# Side-chain swaps in a minibinder against a Spo0A C-terminal domain protein

The target is the sporulation initiation factor Spo0A C-terminal domain-containing protein from Blautia massiliensis.

Target sequence: MRKSVGKILRKCHLNSKYKGYLYIQDSVDIIISCIENDKTTYITKDIYPVIAHRYNSTISSVEASIRHTIYRCWDGNKSYVCEILGYDASKCPSNAEFLNALALYSNYDD

Starting binder sequence: MSKAEKEYEELVEKKLSYVRFANRVSKKKSPSKSELREGIQAIMRAVFGLKKFARKRKLSPAERRRIRRIVRRGRRIFRRLNRLLQEKSQ

The predicted pose of the binder on its target:
């Protein structure tokens, strides 16, 4: 079924020591599960609370960790982030945009 | 028509309806953020559903080509919707 999300994030020089890496992987799994069941996924209602509970953290801390991790990917490998997004973005994507794009991107095999 | 062929046609038509919806949103004069998000979700349902079906089922070359065409179209609409939503954000 999946997944190269871990491989994709490692190309952004991330690994499992980063909280945002773990949160992004789990978020993509939630998105894919919801989409496969024809459900709408709202990041603030359906993702952040689940991740926060799972990791004994807060919604604001989860959101911030994901945002920081996306900025690291953007700063360190903008061209690869644009490849994930599918267009030449002029600014760093939002958490929701990146997670949706990553879910779609990770579902492609070579 | 076999049961497998009927299942294929029903799936493709359902996913095409999502693509058509998302396409209409992408071409609106002034779509709302909510409409853009709904279009993005619809495209994701179409693309994920078709790709999952193509991985799990034996399909003819023609059926696979049709699915690839729909997925490619869906990806274009997805990119346009995201760009439009980014423009309305901040």
């Amino acid at each position: 079924m999946r997944k190269s999300v871990g491989k994709i994030l490692r190309k952004c020089h991330l690994n499992s020591k980063y909280k945002g890496y773990l949160y992004i992987q789990d978020s993509v799994d939630i998105i894919i599960s919801c989409i496969e069941n024809d459900k709408t996924t709202y990041i603030t209602k359906d993702i952040y609370p689940v991740i926060a509970h799972r990791y004994n953290s807060t919604i604001s801390s989860v959101e911030a960790s994901i945002r920081h991790t996306i900025y690291r990917c953007w700063d360190g490998n903008k061209s690869y982030v644009c490849e994930i997004l599918g267009y030449d973005a002029s600014k760093c994507p939002s958490n929701a945009e990146f997670l949706n794009a990553l879910a779609l991107y990770s579902n492609y095999d070579d | 028509m076999s049961k497998a062929e009927k299942e294929y046609e029903e799936l493709v038509e359902k996913k095409l309806s999502y693509v058509r919806f998302a396409n209409r949103v992408s071409k609106k004069k002034s779509p709302s953020k909510s409409e853009l998000r709904e279009g993005i979700q619809a495209i994701m349902r179409a693309v994920f559903g078709l790709k999952k079906f193509a991985r799990k089922r034996k399909l003819s070359p023609a059926e696979r080509r049709r699915i690839r065409r729909i997925v490619r179209r869906g990806r274009r609409i997805f990119r346009r919707l995201n760009r439009l939503l980014q423009e309305k954000s901040q």

All structures here are computer models, and every effect on binding is predicted from them rather than measured.

## Trial 1: Gln86→Lys

Binding with Gln86→Lys is predicted to worsen relative to the parent, the best design so far and here the starting binder. Both side chains, late in the binder's third helix, lie against target Lys91 and hydrogen-bond to its backbone, but binder Ser89 loses its own bond to that residue. Placing a positive charge beside a lysine may also carry a cost. The swap is dropped.

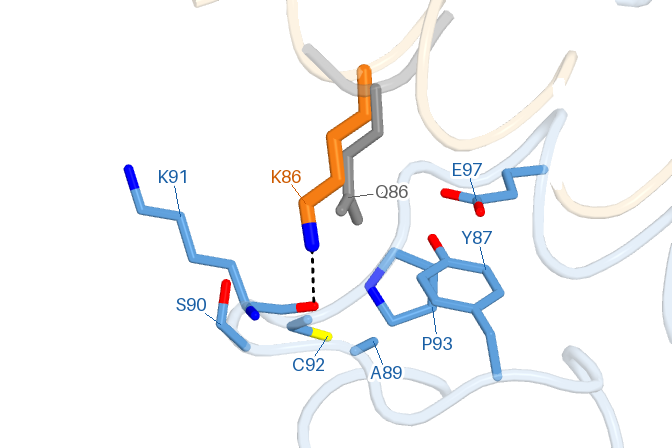
Gln86→Lys near target Tyr87, Lys91 and Glu97, with the old side chain gray, the new one orange and target residues blue. Throughout, dashed lines are the polar contacts of just the one model drawn; only those that persist from model to model count as bonds in the text.

## Trial 2: Phe48→His

If Phe48→His is applied to the binder, binding is expected to go down. From the second helix, Phe48 rests on a largely nonpolar patch formed by target Ile32, Ile35, Ala103, Leu104 and Asn107. Histidine hydrogen-bonds to Asn107 but loses Ala103, and its polar ring probably suits these surroundings less well. Phenylalanine stays.

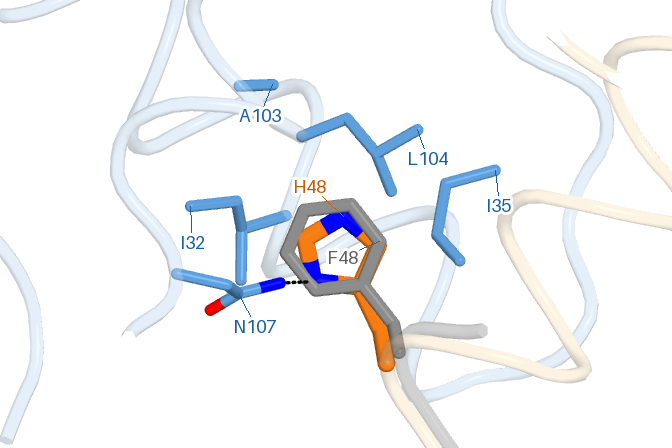
Phe48→His with target Ile32, Ile35, Ala103, Leu104 and Asn107.

## Trial 3: Arg45→Leu, Arg75→Tyr and Gln86→Trp

Arg45→Leu, Arg75→Tyr and Gln86→Trp, compared with the parent, are predicted to reduce affinity. Leu45 still touches target Ile35 and Asp38 but cannot make arginine's hydrogen bond to Thr40. Tyr75 leaves target Tyr108 for Leu104, and Trp86 lies on target Ser90 and Lys91 without glutamine's backbone bond. Each swap sacrifices hydrogen bonding, so none can be singled out, and the set is discarded.

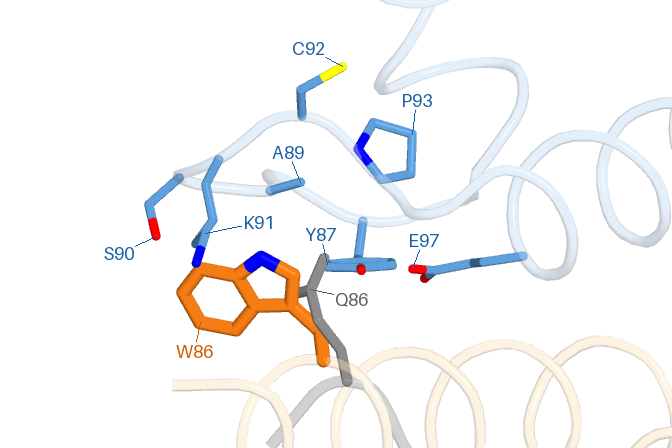
Gln86→Trp with target Tyr87, Ser90, Lys91 and Glu97.

## Trial 4: Phe78→Arg

Grafting Phe78→Arg onto the parent loosens its modelled grip. The phenyl ring, on the third helix, covers target Asn100, Ala101 and Leu104, whereas arginine reaches only Leu104. A flexible, charged chain seems a poor substitute for a flat nonpolar face, so Phe78 remains.

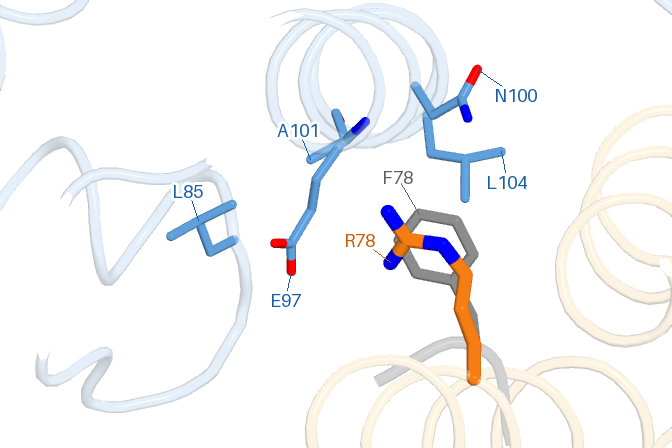
Phe78→Arg with target Asn100, Ala101 and Leu104.

## Trial 5: Arg79→Ile

If we introduce Arg79→Ile, we see tighter predicted binding. Arginine, on the third helix, touches target loop residue Gly86 and hydrogen-bonds to its backbone. Isoleucine gives up that bond but contacts both Gly86 and Tyr87, while binder Asn82 and Gln86 gain contacts with target Glu97. A compact nonpolar side chain may let the helix settle better here. This design becomes the parent.

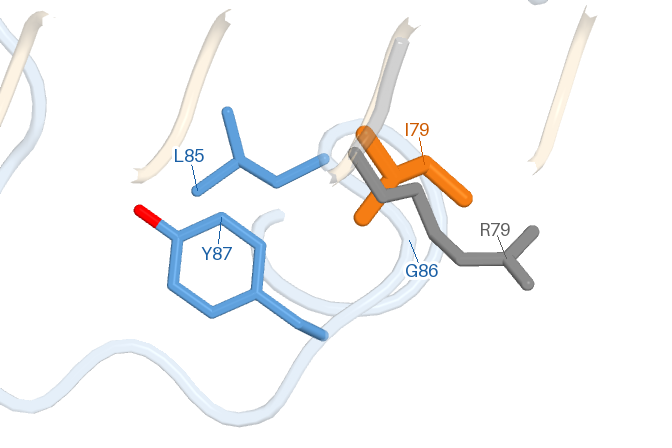
Arg79→Ile with target Leu85, Gly86 and Tyr87.

## Trial 6: Ser32→Thr

What Ser32→Thr does to predicted binding is leave it about as is. Neither residue makes a lasting contact with the target from this binder loop, so the extra methyl group has little to act on. The parent is unchanged.

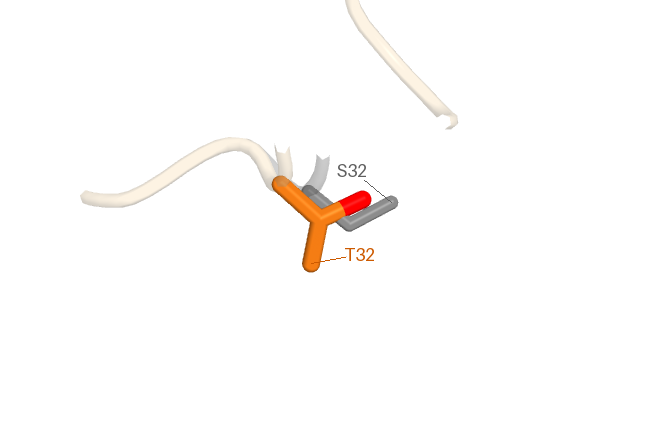
Ser32→Thr, with no target residue close enough to draw.

## Trial 7: Met44→Trp and Arg45→Asp

Binding with Met44→Trp and Arg45→Asp is predicted to worsen sharply. Met44, on the second helix, fits against target Ile35 and Asn100. Tryptophan spreads onto the patch used by binder Phe48, which loses target Ile32 and Ile35, and the binder shifts position. Asp45 gives up target Ile35 and the bond to Thr40. Crowding and repulsion from target Asp38 are both plausible causes, and the pair is rejected.

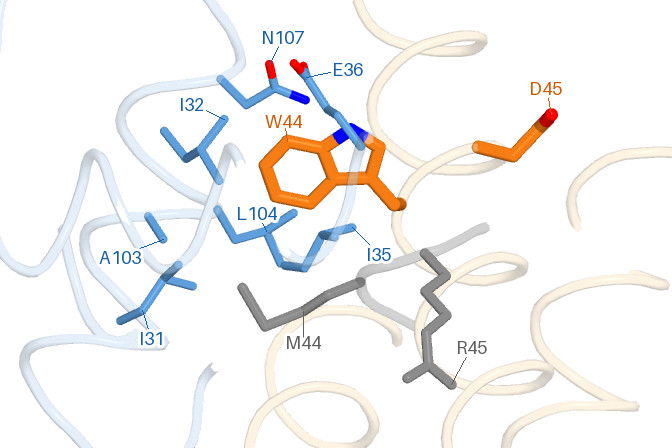
Met44→Trp and Arg45→Asp with target Ile32, Ile35, Leu104 and Asn107.

## Trial 8: Lys15→Arg and Phe48→Leu

If Lys15→Arg and Phe48→Leu are applied, binding is expected to go up. On the first helix, Lys15 only grazes target Asp38 in the parent, whereas arginine forms a salt bridge with it. Leu48 loses target Ala103 but keeps Ile32, Ile35, Leu104 and Asn107, preserving a nonpolar cover. Either swap could account for the gain, and both are carried forward.

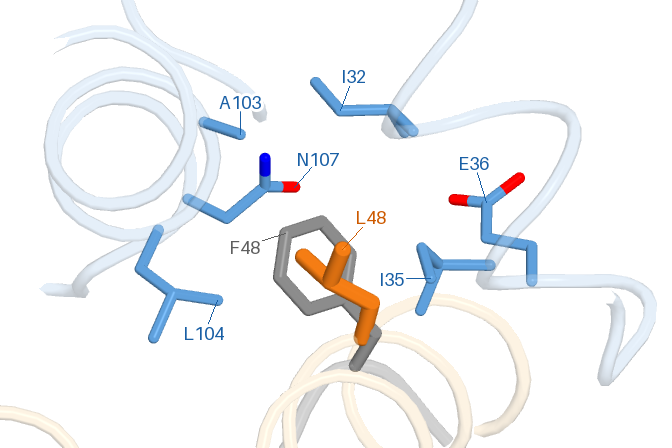
Phe48→Leu with target Ile32, Ile35, Leu104 and Asn107.

## Trial 9: Gln86→Trp

Gln86→Trp, compared with the parent, is predicted to roughly preserve affinity. Glutamine now hydrogen-bonds to the backbone of target Cys92 and Ser94 and touches Glu97. Tryptophan instead lies across target Lys91, Pro93, Ser94 and Glu97. The broader contact appears only to offset the lost bonds, and the swap is not adopted.

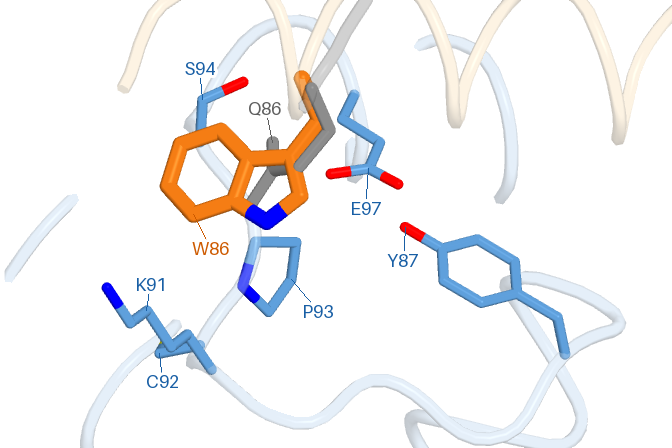
Gln86→Trp with target Lys91, Pro93, Ser94 and Glu97.

## Trial 10: Gln86→Leu

Grafting Gln86→Leu onto the parent leaves its modelled grip essentially unchanged. Leucine loses glutamine's bonds but leans on target Lys91, Pro93 and Glu97, and its backbone hydrogen-bonds to Lys91 and Glu97. This loop seems to accept quite different uncharged side chains. Glutamine stays.

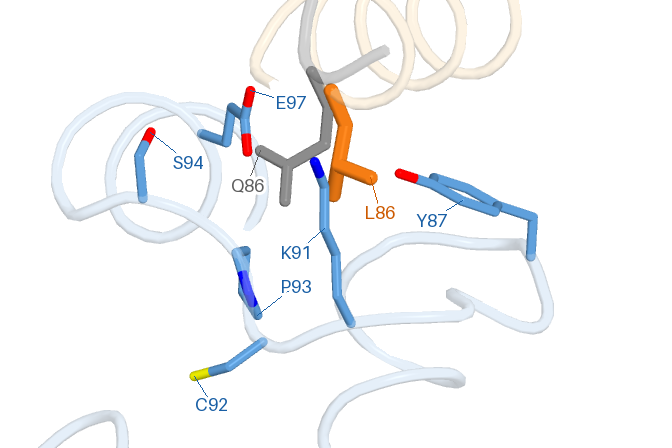
Gln86→Leu with target Lys91, Pro93 and Glu97.

## Trial 11: Leu48→Gln

If we introduce Leu48→Gln, we see much looser predicted binding. Glutamine keeps target Ile35 and hydrogen-bonds to Asn107 but loses Ile32 and Leu104. As with histidine, a bond to Asn107 apparently cannot repay the loss of nonpolar packing. Leucine is retained.

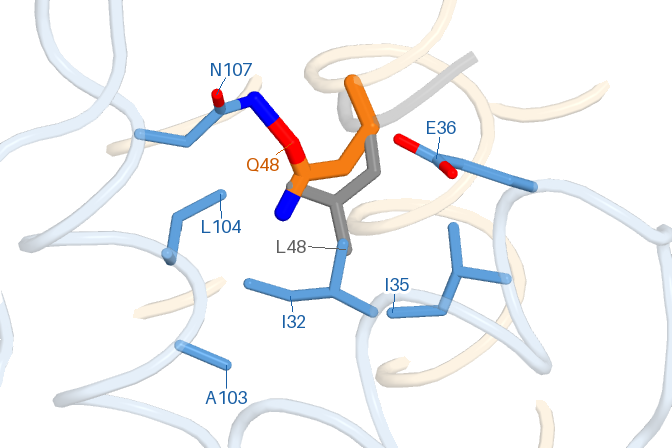
Leu48→Gln with target Ile32, Ile35, Leu104 and Asn107.

## Trial 12: Arg83→Lys, Ser89→Asn and Gln90→Asn

What Arg83→Lys, Ser89→Asn and Gln90→Asn do to predicted binding is leave it much the same. Near the binder's C-terminus, Lys83 rests on target Tyr87 as arginine does, and position 89 stays clear of the target. Asn90 adds a hydrogen bond to target Lys91, while binder Gln86 loses one to Cys92. These conservative swaps are not kept.

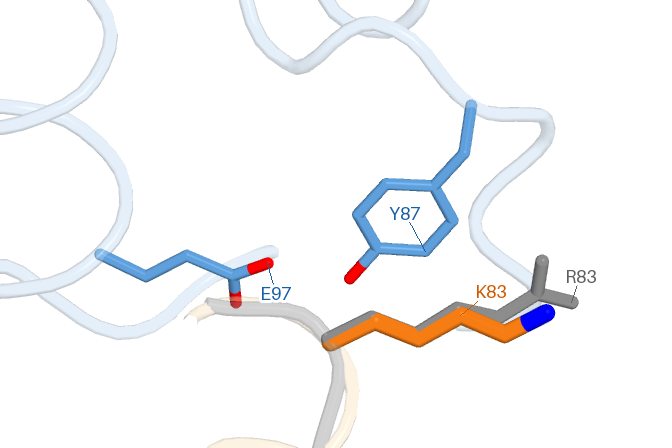
Arg83→Lys with target Tyr87 and Glu97.

## Trial 13: Met44→Pro and Arg75→Lys

Binding with Met44→Pro and Arg75→Lys is predicted to worsen greatly. Proline keeps target Leu104 but loses Asn100, and Lys75 hardly reaches target Tyr108, on which arginine rests. Binder Gln41 also loses target Thr40 and Thr41. Proline lacks the amide hydrogen that helices rely on and may distort the second helix, although its effect is not isolated. Both swaps are discarded.

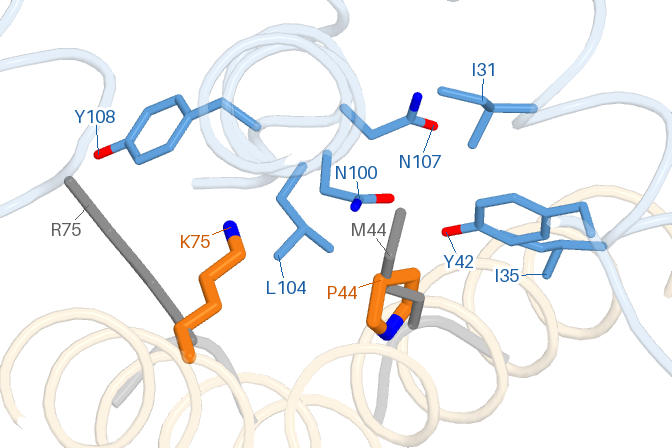
Met44→Pro and Arg75→Lys with target Asn100, Leu104 and Tyr108.

## Trial 14: Arg15→Glu, Arg45→Ala and Gln86→His

If Arg15→Glu, Arg45→Ala and Gln86→His are applied, binding is expected to go down. Glu15 cannot pair with target Asp38, and binder Lys14 loses its salt bridge there too. Ala45 is too short to reach target Asp38 or Thr40. His86 trades glutamine's bonds for one to target Glu97. Removing positive charge around Asp38 is a likely cause, and the parent stands.

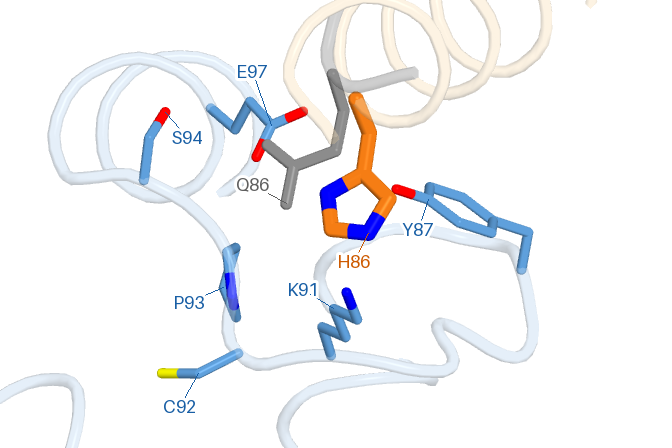
Gln86→His with target Lys91, Cys92, Ser94 and Glu97.

## Trial 15: Leu48→Thr and Gln90→Asp

Leu48→Thr and Gln90→Asp, compared with the parent, are predicted to reduce affinity severely. Small, polar threonine keeps only target Ile35 from leucine's patch. Asp90 turns a simple contact with target Lys91 into a salt bridge, but binder Lys14 and Arg15 lose theirs with target Asp38. Uncovering the nonpolar patch probably contributes, and neither swap is kept.

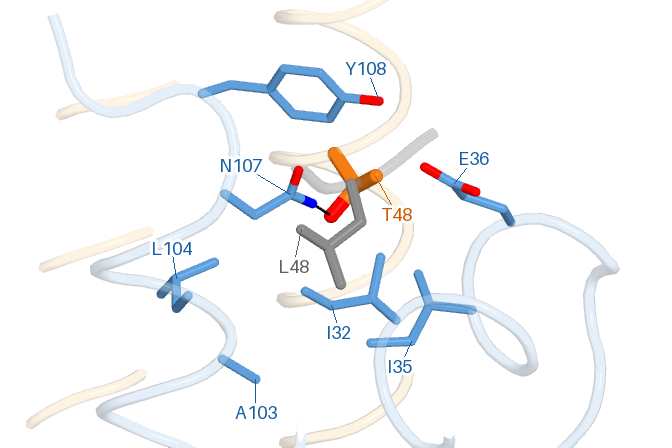
Leu48→Thr with target Ile32, Ile35, Leu104 and Asn107.

## Trial 16: Glu38→Ala, Arg45→Lys and Gln86→Trp

Grafting Glu38→Ala, Arg45→Lys and Gln86→Trp onto the parent leaves its modelled grip about level. Alanine removes only a marginal contact between the second helix and target Tyr42. Lys45 preserves arginine's contacts, including the hydrogen bond to target Thr40. Trp86 spreads over target Tyr87, Ala89, Ser90, Lys91 and Glu97, again replacing glutamine's bonds without evident profit. The set is not adopted.

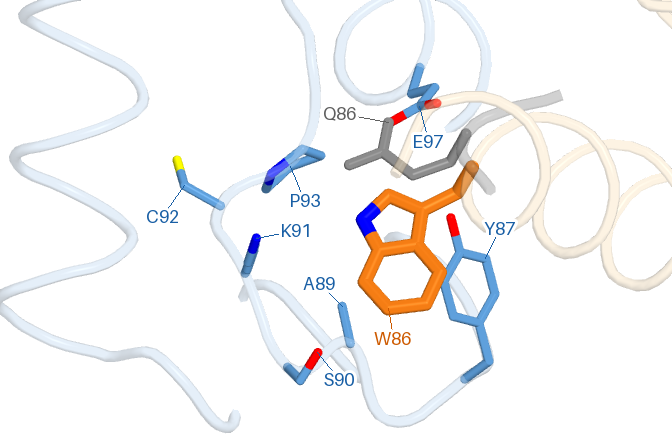
Gln86→Trp with target Tyr87, Ala89, Ser90, Lys91 and Glu97.

## Trial 17: Arg68→Lys and Phe78→Trp

If we introduce Arg68→Lys and Phe78→Trp, we see looser predicted binding. Position 68, on the third helix, holds no target contact with either residue. Trp78 touches target Asn100, Ala101 and Leu104 just as phenylalanine does, but binder Asn82 and Gln86 lose contacts with target Glu97. The larger ring may prop that end of the helix away. The pair is dropped.

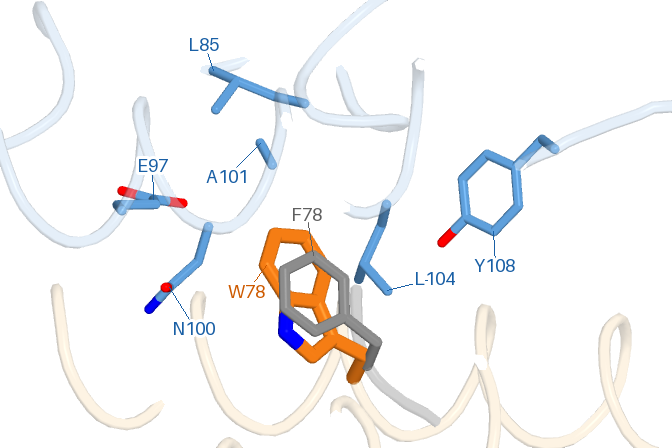
Phe78→Trp with target Glu97, Asn100, Ala101 and Leu104.

## Trial 18: Arg45→Lys, Arg75→Tyr and Gln86→Trp

What Arg45→Lys, Arg75→Tyr and Gln86→Trp do to predicted binding is strengthen it. Lys45 maintains the bond to target Thr40, and Tyr75 spans target Leu104 and Tyr108, where arginine touches only the latter. Trp86 covers the target loop from Tyr87 to Pro93 and hydrogen-bonds to the Lys91 backbone.

Comparison with trial 16 suggests that Tyr75 helps, but that design also carries Ala38. Trial 3 includes Tyr75 and Trp86 with Leu45, on an earlier parent, and fares worse, so context seems to matter. All three swaps enter the parent.

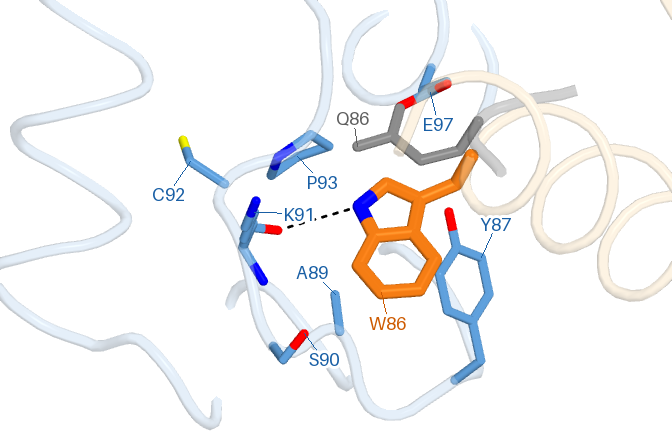
Gln86→Trp with target Tyr87, Ser90, Lys91, Pro93 and Glu97.

## Trial 19: Met44→Leu and Leu48→Tyr

Binding with Met44→Leu and Leu48→Tyr is predicted to worsen markedly. Leu44 keeps methionine's contacts with target Ile35, Asn100 and Leu104. Tyr48 hydrogen-bonds to target Glu36 but loses Leu104, and binder Arg15 loses its salt bridge to target Asp38. Since phenylalanine is tolerated at 48, the hydroxyl may draw the ring off the patch, though Leu44 could share the blame. Neither swap is kept.

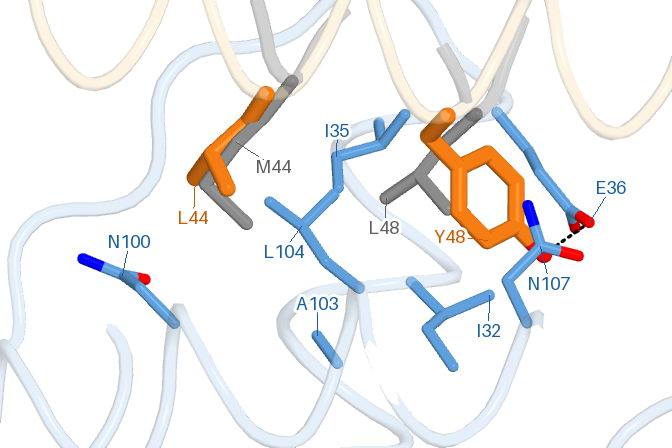
Met44→Leu and Leu48→Tyr with target Ile35, Glu36, Asn100 and Leu104.

## The resulting design

The best design is that of trial 18, carrying Lys15→Arg, Arg45→Lys, Phe48→Leu, Arg75→Tyr, Arg79→Ile and Gln86→Trp. It is predicted to bind far better than the starting binder, with a confidently modelled interface.

Final binder sequence: MSKAEKEYEELVEKRLSYVRFANRVSKKKSPSKSELREGIQAIMKAVLGLKKFARKRKLSPAERRRIRRIVRRGYRIFIRLNRLLWEKSQ

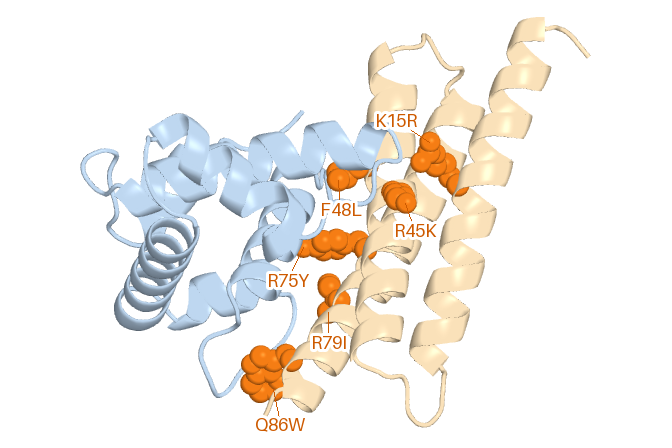
The whole final complex, with the target pale blue, the binder pale orange and side chains that differ from the start as orange spheres.

## What this target wants from a binder

The predictions favor a nonpolar core over target Ile32, Ile35, Ala101 and Leu104, supplied by binder Met44, Val47, Leu48 and Phe78. Position 48 does best with leucine or phenylalanine, while position 78 favors phenylalanine over arginine and probably tryptophan.

Around this core, the models favor positive side chains at binder positions 14, 15 and 45, facing target Asp38, with lysine or arginine at 45 also bonding to target Thr40. Isoleucine at 79, against target Gly86, is the only predicted gain traced to a single swap. Tyr75 and Trp86 are favored in combination with Lys45, although position 86 also accepts glutamine or leucine.

The predictions argue against polar side chains at binder position 48, even those that gain a hydrogen bond, and against lysine at 86. Less certainly, because these swaps come in groups, they also disfavor tryptophan or proline at 44 and the loss of positive charge facing target Asp38.